# Reading a Two-Helix Binder Against a Mixed-Charge Surface

How does a small protein grip a surface that is greasy in one place, positively charged in the next and negatively charged just beyond? This site poses that problem. Its helices present aromatic and aliphatic side chains beside arginines, lysines and acids, and its loops add more lysine and a few small nonpolar residues. A binder has to bury the greasy parts while placing each charge opposite the right partner.

The target is a response regulatory domain-containing protein from unclassified Nitrospirota. The binder is a 78-residue minibinder that meets it with two helices and the loop between them. Every structure and every outcome here is computed, not measured: the effects are read from predicted models judged at the binding interface.

Target sequence: MLVAEDSLTGLKLIEKALADAGYETVTATDGEEADRKIRTEPLDAAIIDIVMPKKNGYQVCRELRKDPNYQYLPIIFISSKNEASDRIWGLRQGANEYLVKPFQMTDLVNTLRKYIPIS

Starting binder sequence: SLSKEEKIEIKFKEMEEFMEIDDKIDSEESNKLIDEYQDLLDTFVEKPLSPEEQKKVIEKLKKVKEKLLKLLKEYEQQ

Computed backbone of the complex, before any changes:
Amino acid sequence: MLVAEDSLTGLKLIEKALADAGYETVTATDGEEADRKIRTEPLDAAIIDIVMPKKNGYQVCRELRKDPNYQYLPIIFISSKNEASDRIWGLRQGANEYLVKPFQMTDLVNTLRKYIPIS
Amino acid sequence: SLSKEEKIEIKFKEMEEFMEIDDKIDSEESNKLIDEYQDLLDTFVEKPLSPEEQKKVIEKLKKVKEKLLKLLKEYEQQ
């Protein structure tokens, strides 16, 4: 799966938690890199930080959902934006889930398992 | 005076319009304007603003939108 996060510390923490849960990860540190890797890598899901350089997570999700090839790709937003309207707006862009930072890594893994069980 | 729910609906309408314009541009410059517009709309919804502060936020929103429309015009000329 792809993990897009501009904080290297945050990215490493998420990457570690997903690896411990048995998921393989591809990483990106900005929205243009995330968009490119989602479209070029064989991915089962994407975890996308909303606040990122070059292209924010809402834009990445919105653009992916216009492409029929990515209409059903599971997308989980992560964000320090914690207002109810931020969550609603994120889901309206086509994301499946929205997790507010700080979140427990077990919550992230459990959310992913709704969409990508480990066989 | 506007309720928080009414401000949220304004935010959603304005963000949708802004992103529809950017669908025609999709540049690093327009992406920065989107971030700026969203931050201003968040301020409009989330903070208890005096009438003077609200006027200033609305003026800033207008200027950012003018920049996006100017960028669109430049993009369509190429």

Each candidate below carries one swap on the running best, which at first is the starting design. Try to answer each question before reading on.

## Charged positions facing Lys81 and Arg62

What happens when p.Asp42Trp puts a large aromatic ring on helix 2 in place of an acid?

The candidate ranks worse, so Asp42 stays. In the starting design, the binder's Asp42 forms a salt bridge with the target's Lys81, although it also lies near the like-charged Asp86. The model does not settle on a reliable placement for the tryptophan version, so its new contacts cannot be read. A likely factor is that tryptophan carries no charge to pair with Lys81.

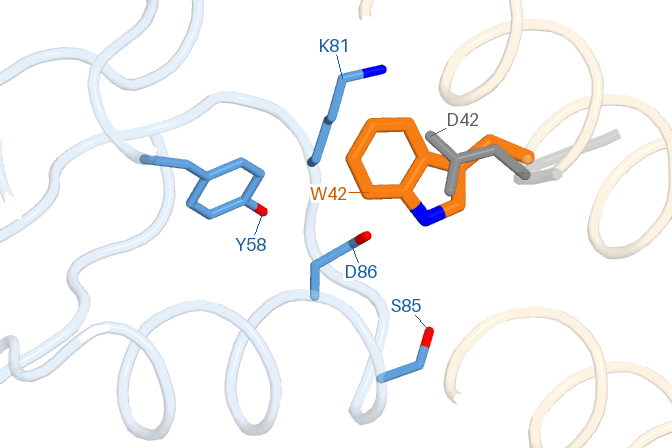
Close-up of p.Asp42Trp, with the old side chain in gray, the new one in orange and the target's Tyr58, Lys81, Ser85 and Asp86 in blue. Only one of the repeated predictions is pictured each time, with dashes for its possible hydrogen bonds; the text counts only contacts that most of the models share.

Could a greasy side chain serve at position 16 of helix 1, as in p.Glu16Met?

This one also scores below the running best and is not kept. Glu16 makes a salt bridge with the target's Arg62. Methionine is similar in length but uncharged, so it cannot replace that pairing, which probably contributes to the drop. The binding mode of the variant is itself uncertain.

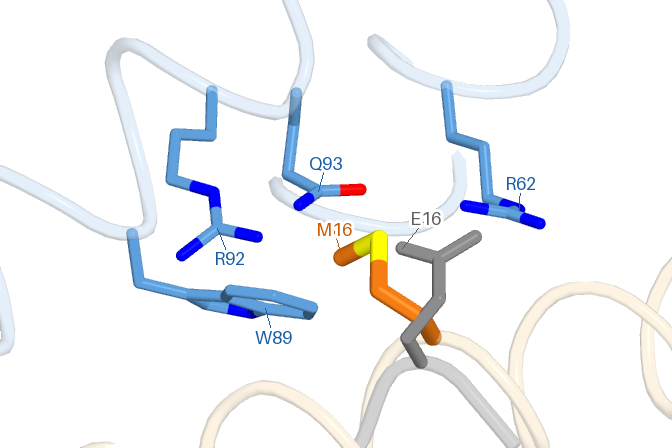
Close-up of p.Glu16Met, laid onto the earlier design's pose, with the target's Arg62, Trp89, Arg92 and Gln93.

What does p.Asp23Asn do, trading an acid near the end of helix 1 for its neutral amide counterpart?

Predicted binding is improved by a large margin, and the swap is carried forward. Asp23 had salt bridges with the target's Arg62 and Lys66, whereas Asn23 makes only slight contact with Gln59 and Glu63. The surroundings shift too. The binder's Glu20 now pairs with Arg62, Met19 packs against Tyr58 and Lys11 packs against Ser85, while the salt bridges from Lys4 to Glu83 and from Asp26 to Lys55 disappear. One possible reason is that a neutral side chain sits more easily near the acidic Glu63, but the contacts alone do not account for so large a gain.

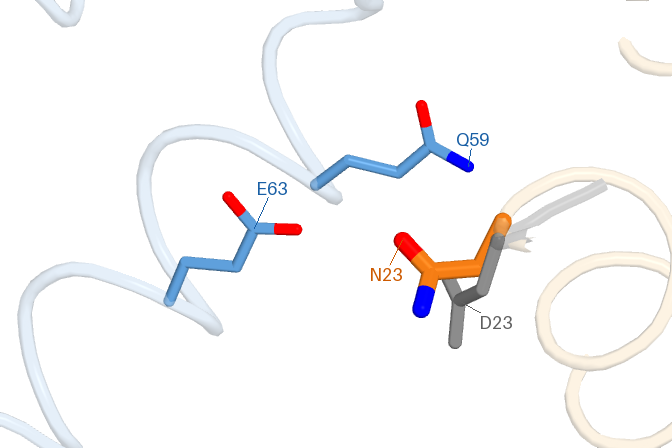
Close-up of p.Asp23Asn, with the old binder laid onto the new pose and the target's Gln59 and Glu63 drawn.

## The Trp89 patch and the edge near Lys81

With Asn23 in place, can a flexible nonpolar side chain stand in for an aromatic one on helix 1, as in p.Phe12Met?

The swap is predicted to be damaging, and strongly so; Phe12 remains. Phe12 packs against the target's Ser85, Ile88, Trp89 and Arg92, at the center of the greasy patch. Methionine is also nonpolar but has no aromatic ring, which may be what this surface misses. No dependable pose emerges to show what methionine does instead.

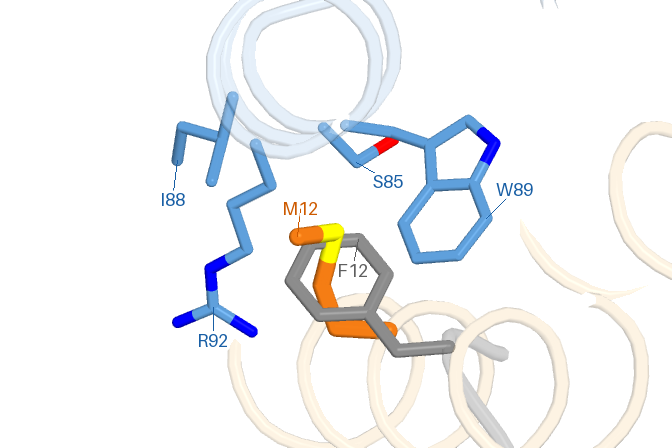
Close-up of p.Phe12Met with the target's Ser85, Ile88, Trp89 and Arg92.

Does helix 2 have a use for a bulky aromatic at position 39, through p.Asp39Trp?

The candidate ranks far worse, and the running best keeps its aspartate. Asp39 holds a salt bridge with the target's Lys81. Tryptophan is much larger and uncharged, so losing the opposite charge is a reasonable explanation, though the modelled placement of the variant is too uncertain to confirm it.

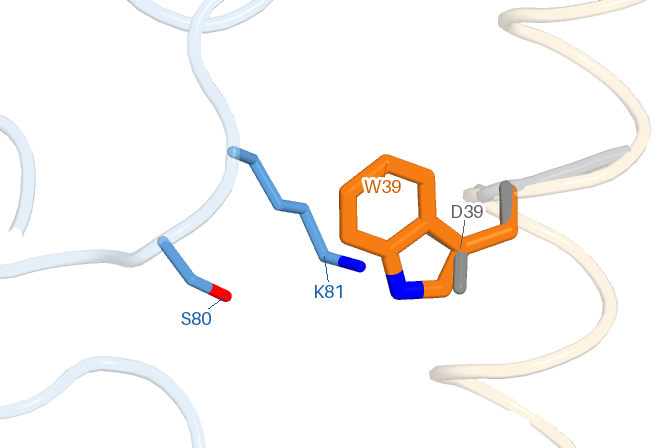
Close-up of p.Asp39Trp, laid onto the earlier design's pose, with the target's Ser80 and Lys81.

How much can one methylene group matter at position 46, where p.Glu46Asp keeps the charge and shortens the side chain?

A great deal, according to the prediction: the swap is expected to hurt badly and is dropped. Glu46 packs against the target's Glu83 despite their like charges. Aspartate keeps the awkward charge but has less length with which to pack, which may explain the loss. The variant's own contacts remain unresolved.

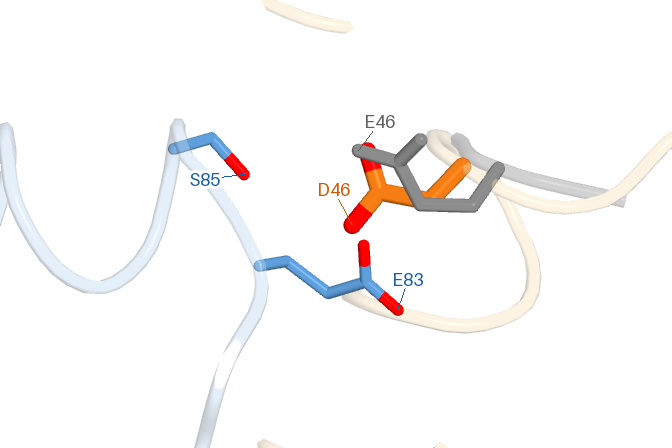
Close-up of p.Glu46Asp, laid onto the earlier design's pose, with the target's Glu83 and Ser85.

Would p.Gln38Phe, an aromatic in place of a polar amide on helix 2, suit a site that already contains Tyr58 and Trp89?

Predicted binding is sharply reduced, and Gln38 is retained. It hydrogen-bonds to the target's Tyr58 and Asp86 and packs against Tyr58 and Lys81, so it does polar and nonpolar work together. Phenylalanine can pack, but its side chain cannot hydrogen-bond in the same way, a plausible cost here. The model offers no trustworthy view of the replacement.

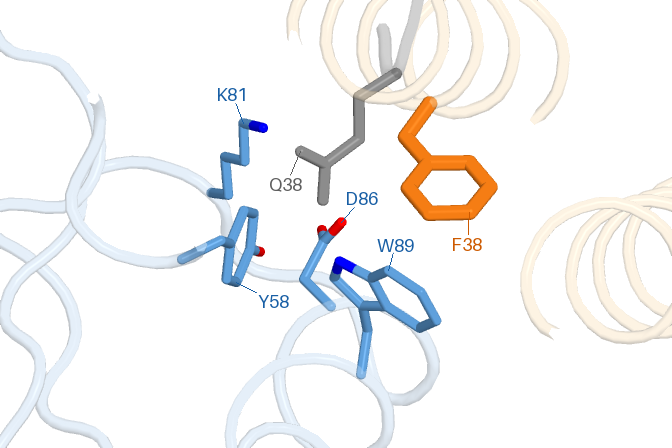
Close-up of p.Gln38Phe with the target's Tyr58, Lys81, Asp86 and Trp89.

## The Val51–Pro53 loop and its neighbors

At the start of helix 2, what does p.Asn31Tyr do by exchanging a small polar side chain for a large aromatic one?

The candidate ranks better, and Tyr31 joins Asn23 in the running best. The side chain of Asn31 hydrogen-bonds to the backbone of the target's Met52. Tyr31 instead packs across Val51, Met52 and Pro53, a nonpolar stretch that a broad aromatic ring can plausibly cover better than a small amide. Elsewhere, the binder's Met19 stops packing against Arg62, a loss that evidently does not cancel the predicted gain.

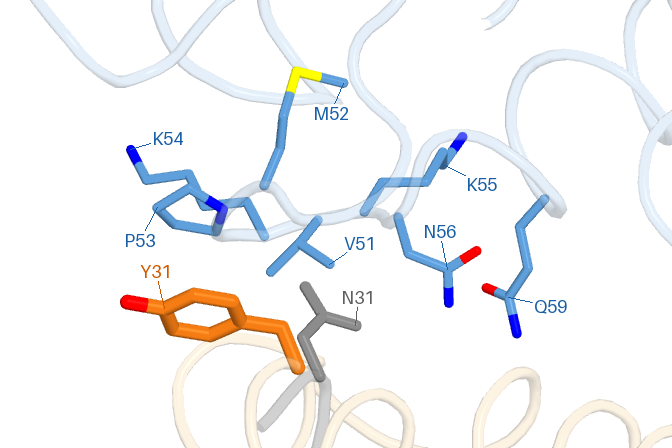
Close-up of p.Asn31Tyr with the target's Val51, Met52, Pro53, Lys54, Lys55, Asn56 and Gln59.

If an aromatic is one way to make position 38 nonpolar, what about the smaller, aliphatic p.Gln38Leu?

It scores far below the running best, so glutamine stays again. The contacts at stake are the same: hydrogen bonds to the target's Tyr58 and Asp86, with packing on Tyr58 and Lys81. Leucine, like phenylalanine, has no side-chain group for hydrogen bonding, so lost polarity is a reason that fits both. Once more, the new arrangement cannot be read with confidence.

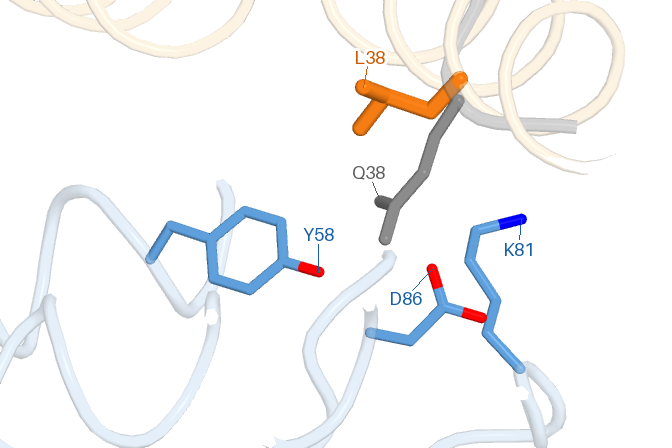
Close-up of p.Gln38Leu, laid onto the earlier design's pose, with the target's Tyr58, Lys81 and Asp86.

Now that Tyr31 is present, does p.Phe12Met fare any differently from its earlier appearance?

No, it is again predicted to be strongly damaging, and Phe12 is kept. The phenylalanine still packs against the target's Ser85, Ile88, Trp89 and Arg92, and the methionine version still lacks a settled pose. The added tyrosine does not make up for the swap, in keeping with a preference for an aromatic ring at this spot.

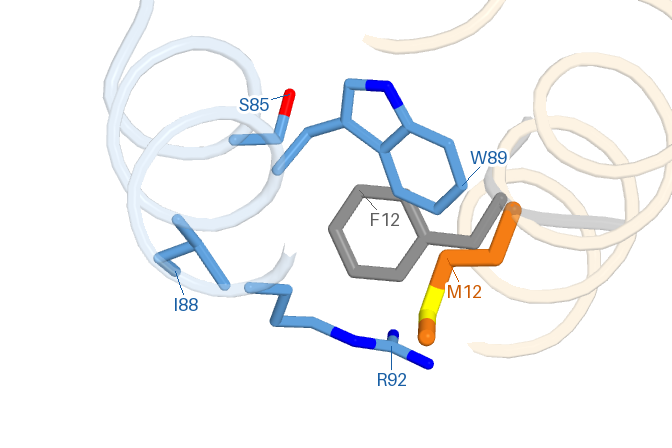
Close-up of p.Phe12Met, laid onto the earlier design's pose, with the target's Ser85, Ile88, Trp89 and Arg92.

## Charge and polarity from Arg62 to Asp86

Position 42 lies near target acids, so what follows from reversing its charge with p.Asp42Arg?

The candidate ranks far worse, and the aspartate remains. In the running best, Asp42 packs against the target's Glu83 and sits near the like-charged Asp86; its earlier salt bridge with Lys81 is no longer listed. Simple charge matching would therefore seem to favor arginine, and the contacts do not explain why it fails. Arginine is also much larger, and its placement is unresolved.

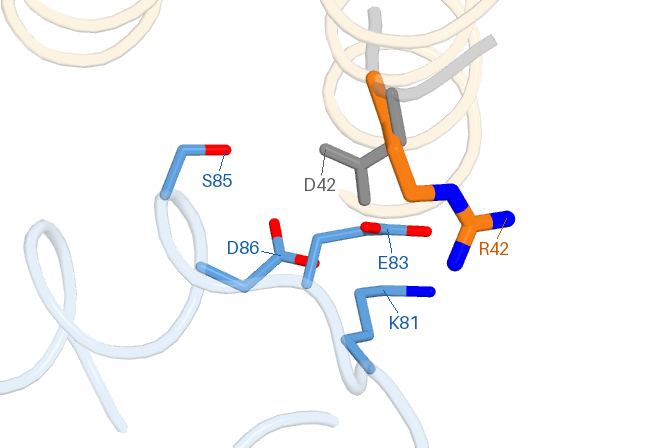
Close-up of p.Asp42Arg with the target's Lys81, Glu83, Ser85 and Asp86.

On helix 1, what changes when p.Glu20Asp shortens an acidic side chain but preserves its charge?

Predicted binding is essentially unchanged, and the running best keeps Glu20. That glutamate has no steady contact with the target at this stage, whereas Asp20 forms a salt bridge with Arg62. The extra pairing brings no clear benefit, perhaps because the binder's Glu16 already supplies a negative charge to the same arginine.

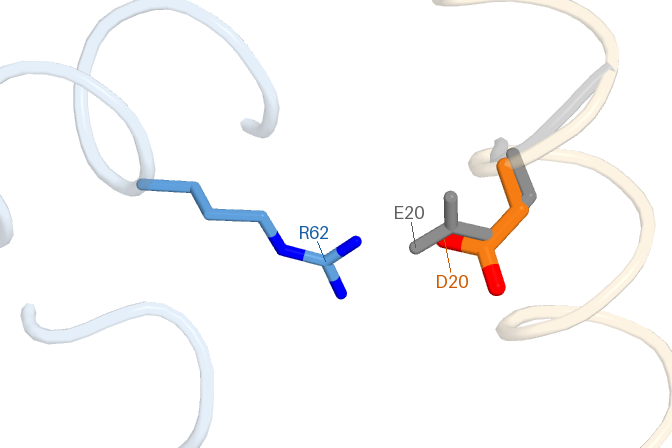
Close-up of p.Glu20Asp with the target's Arg62.

An acid-to-amide swap has appeared once already; what does p.Asp35Asn do on helix 2?

Here it is expected to hurt severely, and Asp35 stays. This residue packs against the target's Val51 and forms a salt bridge with Lys81, while its backbone also hydrogen-bonds to Lys81. Asparagine is nearly the same size but neutral, so the missing charge is the likeliest problem. With no reliable pose, the fate of the backbone bond is unknown.

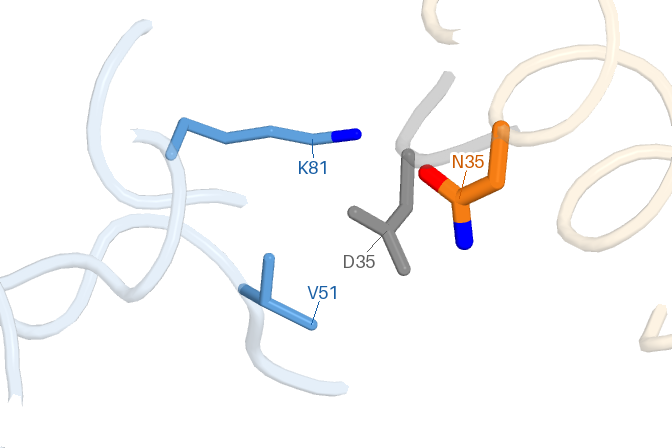
Close-up of p.Asp35Asn with the target's Val51 and Lys81.

Can histidine replace lysine at position 11 of helix 1, as p.Lys11His proposes?

The swap is predicted to be highly damaging and is not adopted. Lys11 hydrogen-bonds to and packs against the target's Ser85, and forms a salt bridge with Asp86. Histidine is shorter and is usually mostly neutral near physiological pH, so it may be a weaker partner for that acid. Its modelled position is not firm enough to test the idea.

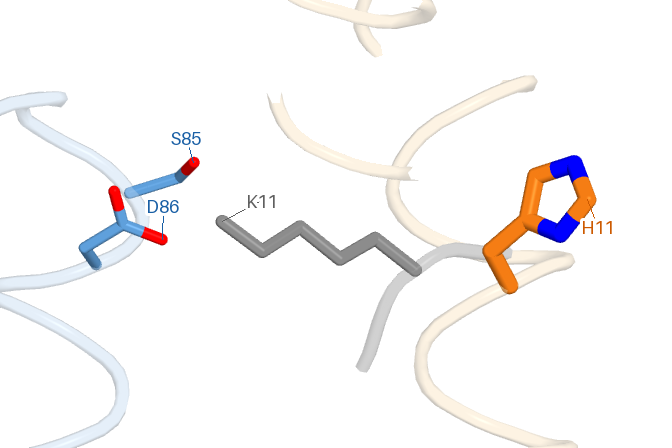
Close-up of p.Lys11His, laid onto the earlier design's pose, with the target's Ser85 and Asp86.

Position 38 has been tested with nonpolar side chains; does a long, positively charged one work, as in p.Gln38Lys?

It too ranks far worse, and Gln38 holds its place. Glutamine hydrogen-bonds to the target's Tyr58 and Asp86 while packing on Tyr58 and Lys81. Lysine could in principle attract Asp86, but it would also bring positive charge close to Lys81. A neutral polar side chain may be the better compromise, although the variant's uncertain pose leaves this as an inference.

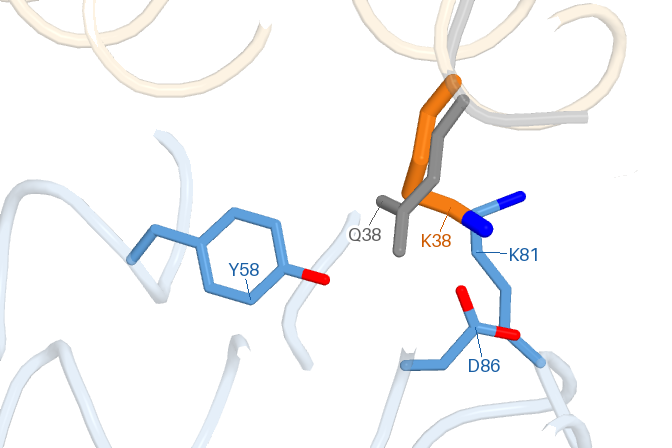
Close-up of p.Gln38Lys, laid onto the earlier design's pose, with the target's Tyr58, Lys81 and Asp86.

## Met19 and the loop beneath Tyr31

What if the nonpolar side chain at position 19 of helix 1 becomes smaller and branched, through p.Met19Val?

Predicted binding is greatly reduced, so methionine remains. Met19 packs against the target's Tyr58 and Trp89, and its backbone hydrogen-bonds to Gln59. Valine keeps the nonpolar character but is shorter, and may not fill the space between those aromatics as well. The backbone bond does not depend directly on the side chain, yet without a dependable pose its survival cannot be judged.

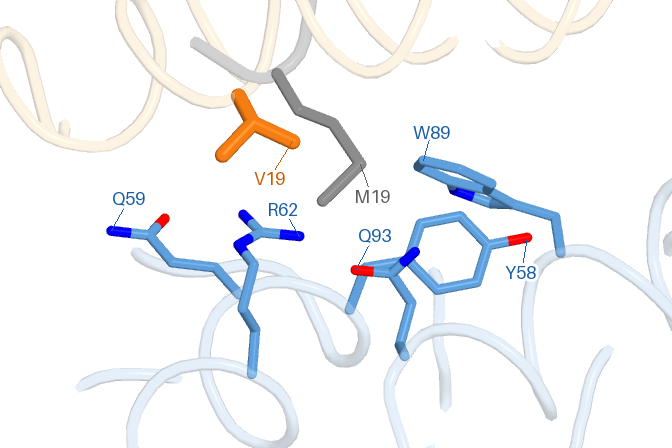
Close-up of p.Met19Val with the target's Tyr58, Gln59, Arg62, Trp89 and Gln93.

Then does a larger, aromatic side chain do better there, as in p.Met19Phe?

It also scores far below the running best, and Met19 is retained. The same packing against the target's Tyr58 and Trp89 is at stake. Phenylalanine is nonpolar but bulkier and more rigid, so this spot may favor methionine's slim, flexible chain, an idea that fits the valine result as well. The model leaves the phenylalanine's actual contacts open.

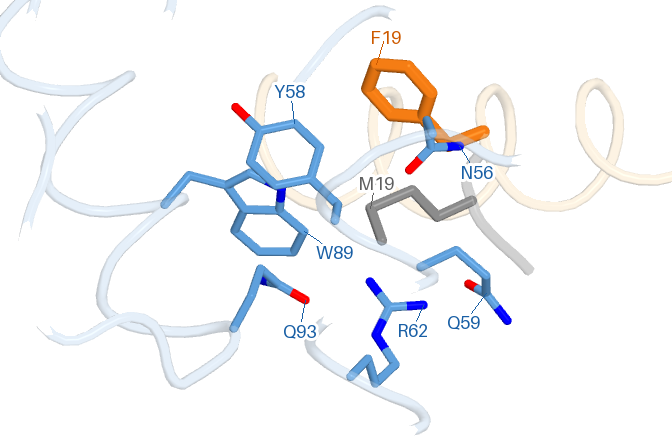
Close-up of p.Met19Phe with the target's Asn56, Tyr58, Gln59, Arg62, Trp89 and Gln93.

Is any sizable nonpolar side chain enough at position 31, or does p.Tyr31Leu change the picture?

The leucine candidate ranks far worse, and tyrosine stays. Tyr31 packs against the target's Val51, Met52 and Pro53, while Leu31 reaches only Met52. The binder's Asp35 also loses its packing on Val51, and Met19 gains contacts with Arg62 and Gln93 that do not compensate. The smaller, non-aromatic side chain probably covers too little of the loop.

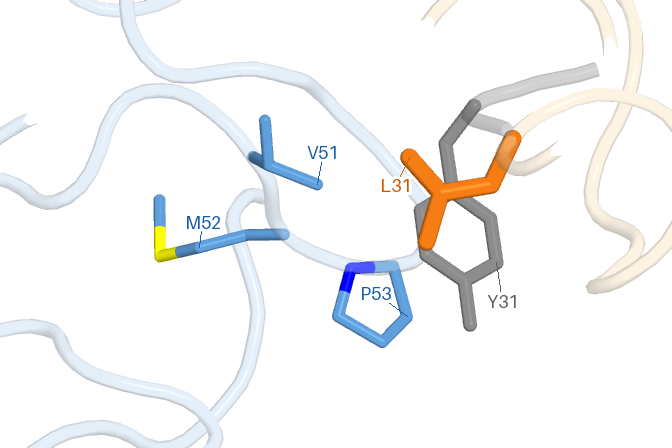
Close-up of p.Tyr31Leu with the target's Val51, Met52 and Pro53.

In the loop between the helices, what does p.Glu28Gln do by removing a negative charge while nearly preserving size?

The swap is predicted to be tolerated, with no meaningful change, and the running best keeps Glu28. The glutamate packs against the target's Lys54, while the glutamine has no steady contact. That packing therefore seems to contribute little to the predicted result.

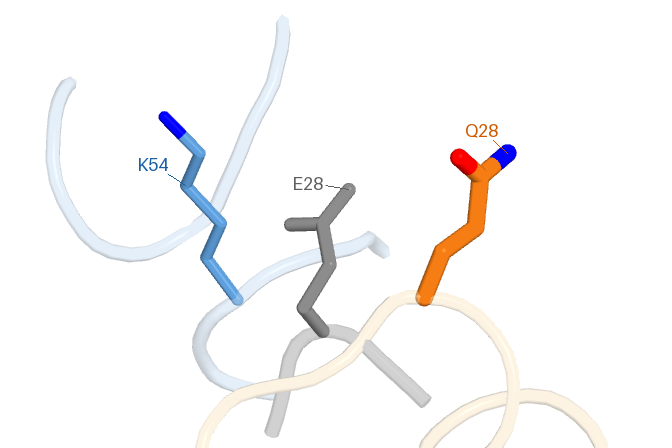
Close-up of p.Glu28Gln with the target's Lys54.

## The assembled interface

The best design overall carries p.Asp23Asn + p.Asn31Tyr. It ranks far better than the starting design, and its interface is predicted with confidence.

Final binder sequence: SLSKEEKIEIKFKEMEEFMEIDNKIDSEESYKLIDEYQDLLDTFVEKPLSPEEQKKVIEKLKKVKEKLLKLLKEYEQQ

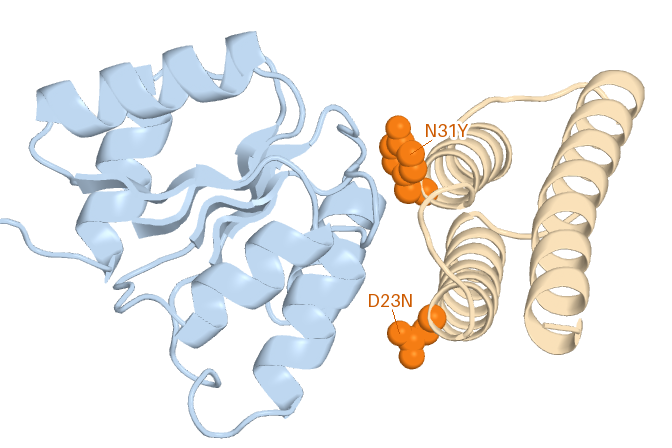
The whole final complex, with the target in pale blue, the binder in pale orange and the side chains that differ from the start shown as orange spheres.

## What this site asks of a binder

The predictions favor a nonpolar core on helix 1. Phe12 should stay aromatic against Ser85, Ile88, Trp89 and Arg92, since methionine fails there in both backgrounds. Met19 appears to need a slim, flexible nonpolar chain against Tyr58 and Trp89; shorter valine and bulkier phenylalanine both do poorly. On helix 2, a broad aromatic at position 31 suits the Val51–Pro53 loop better than asparagine or leucine.

Around that core, charge has to be placed locally. The predictions favor acids at positions 35 and 39 facing Lys81, an acid at 16 facing Arg62, and lysine at 11 facing Ser85 and Asp86. Position 38 favors glutamine, whose neutral polar side chain serves Tyr58, Asp86 and Lys81 together. Position 46 favors the full length of glutamate. Aspartate is also preferred at 42 over tryptophan or arginine, though the reason is unclear.

More charge is not always better. Neutral asparagine is strongly favored over aspartate at position 23, near Glu63, while the similar swap at 35 is damaging. Positions 20 and 28 look more forgiving of the conservative changes tried. What to avoid, then, is removing an acid that faces Lys81 or Arg62 without checking its surroundings, making position 38 greasy or positively charged, or treating all nonpolar side chains as interchangeable.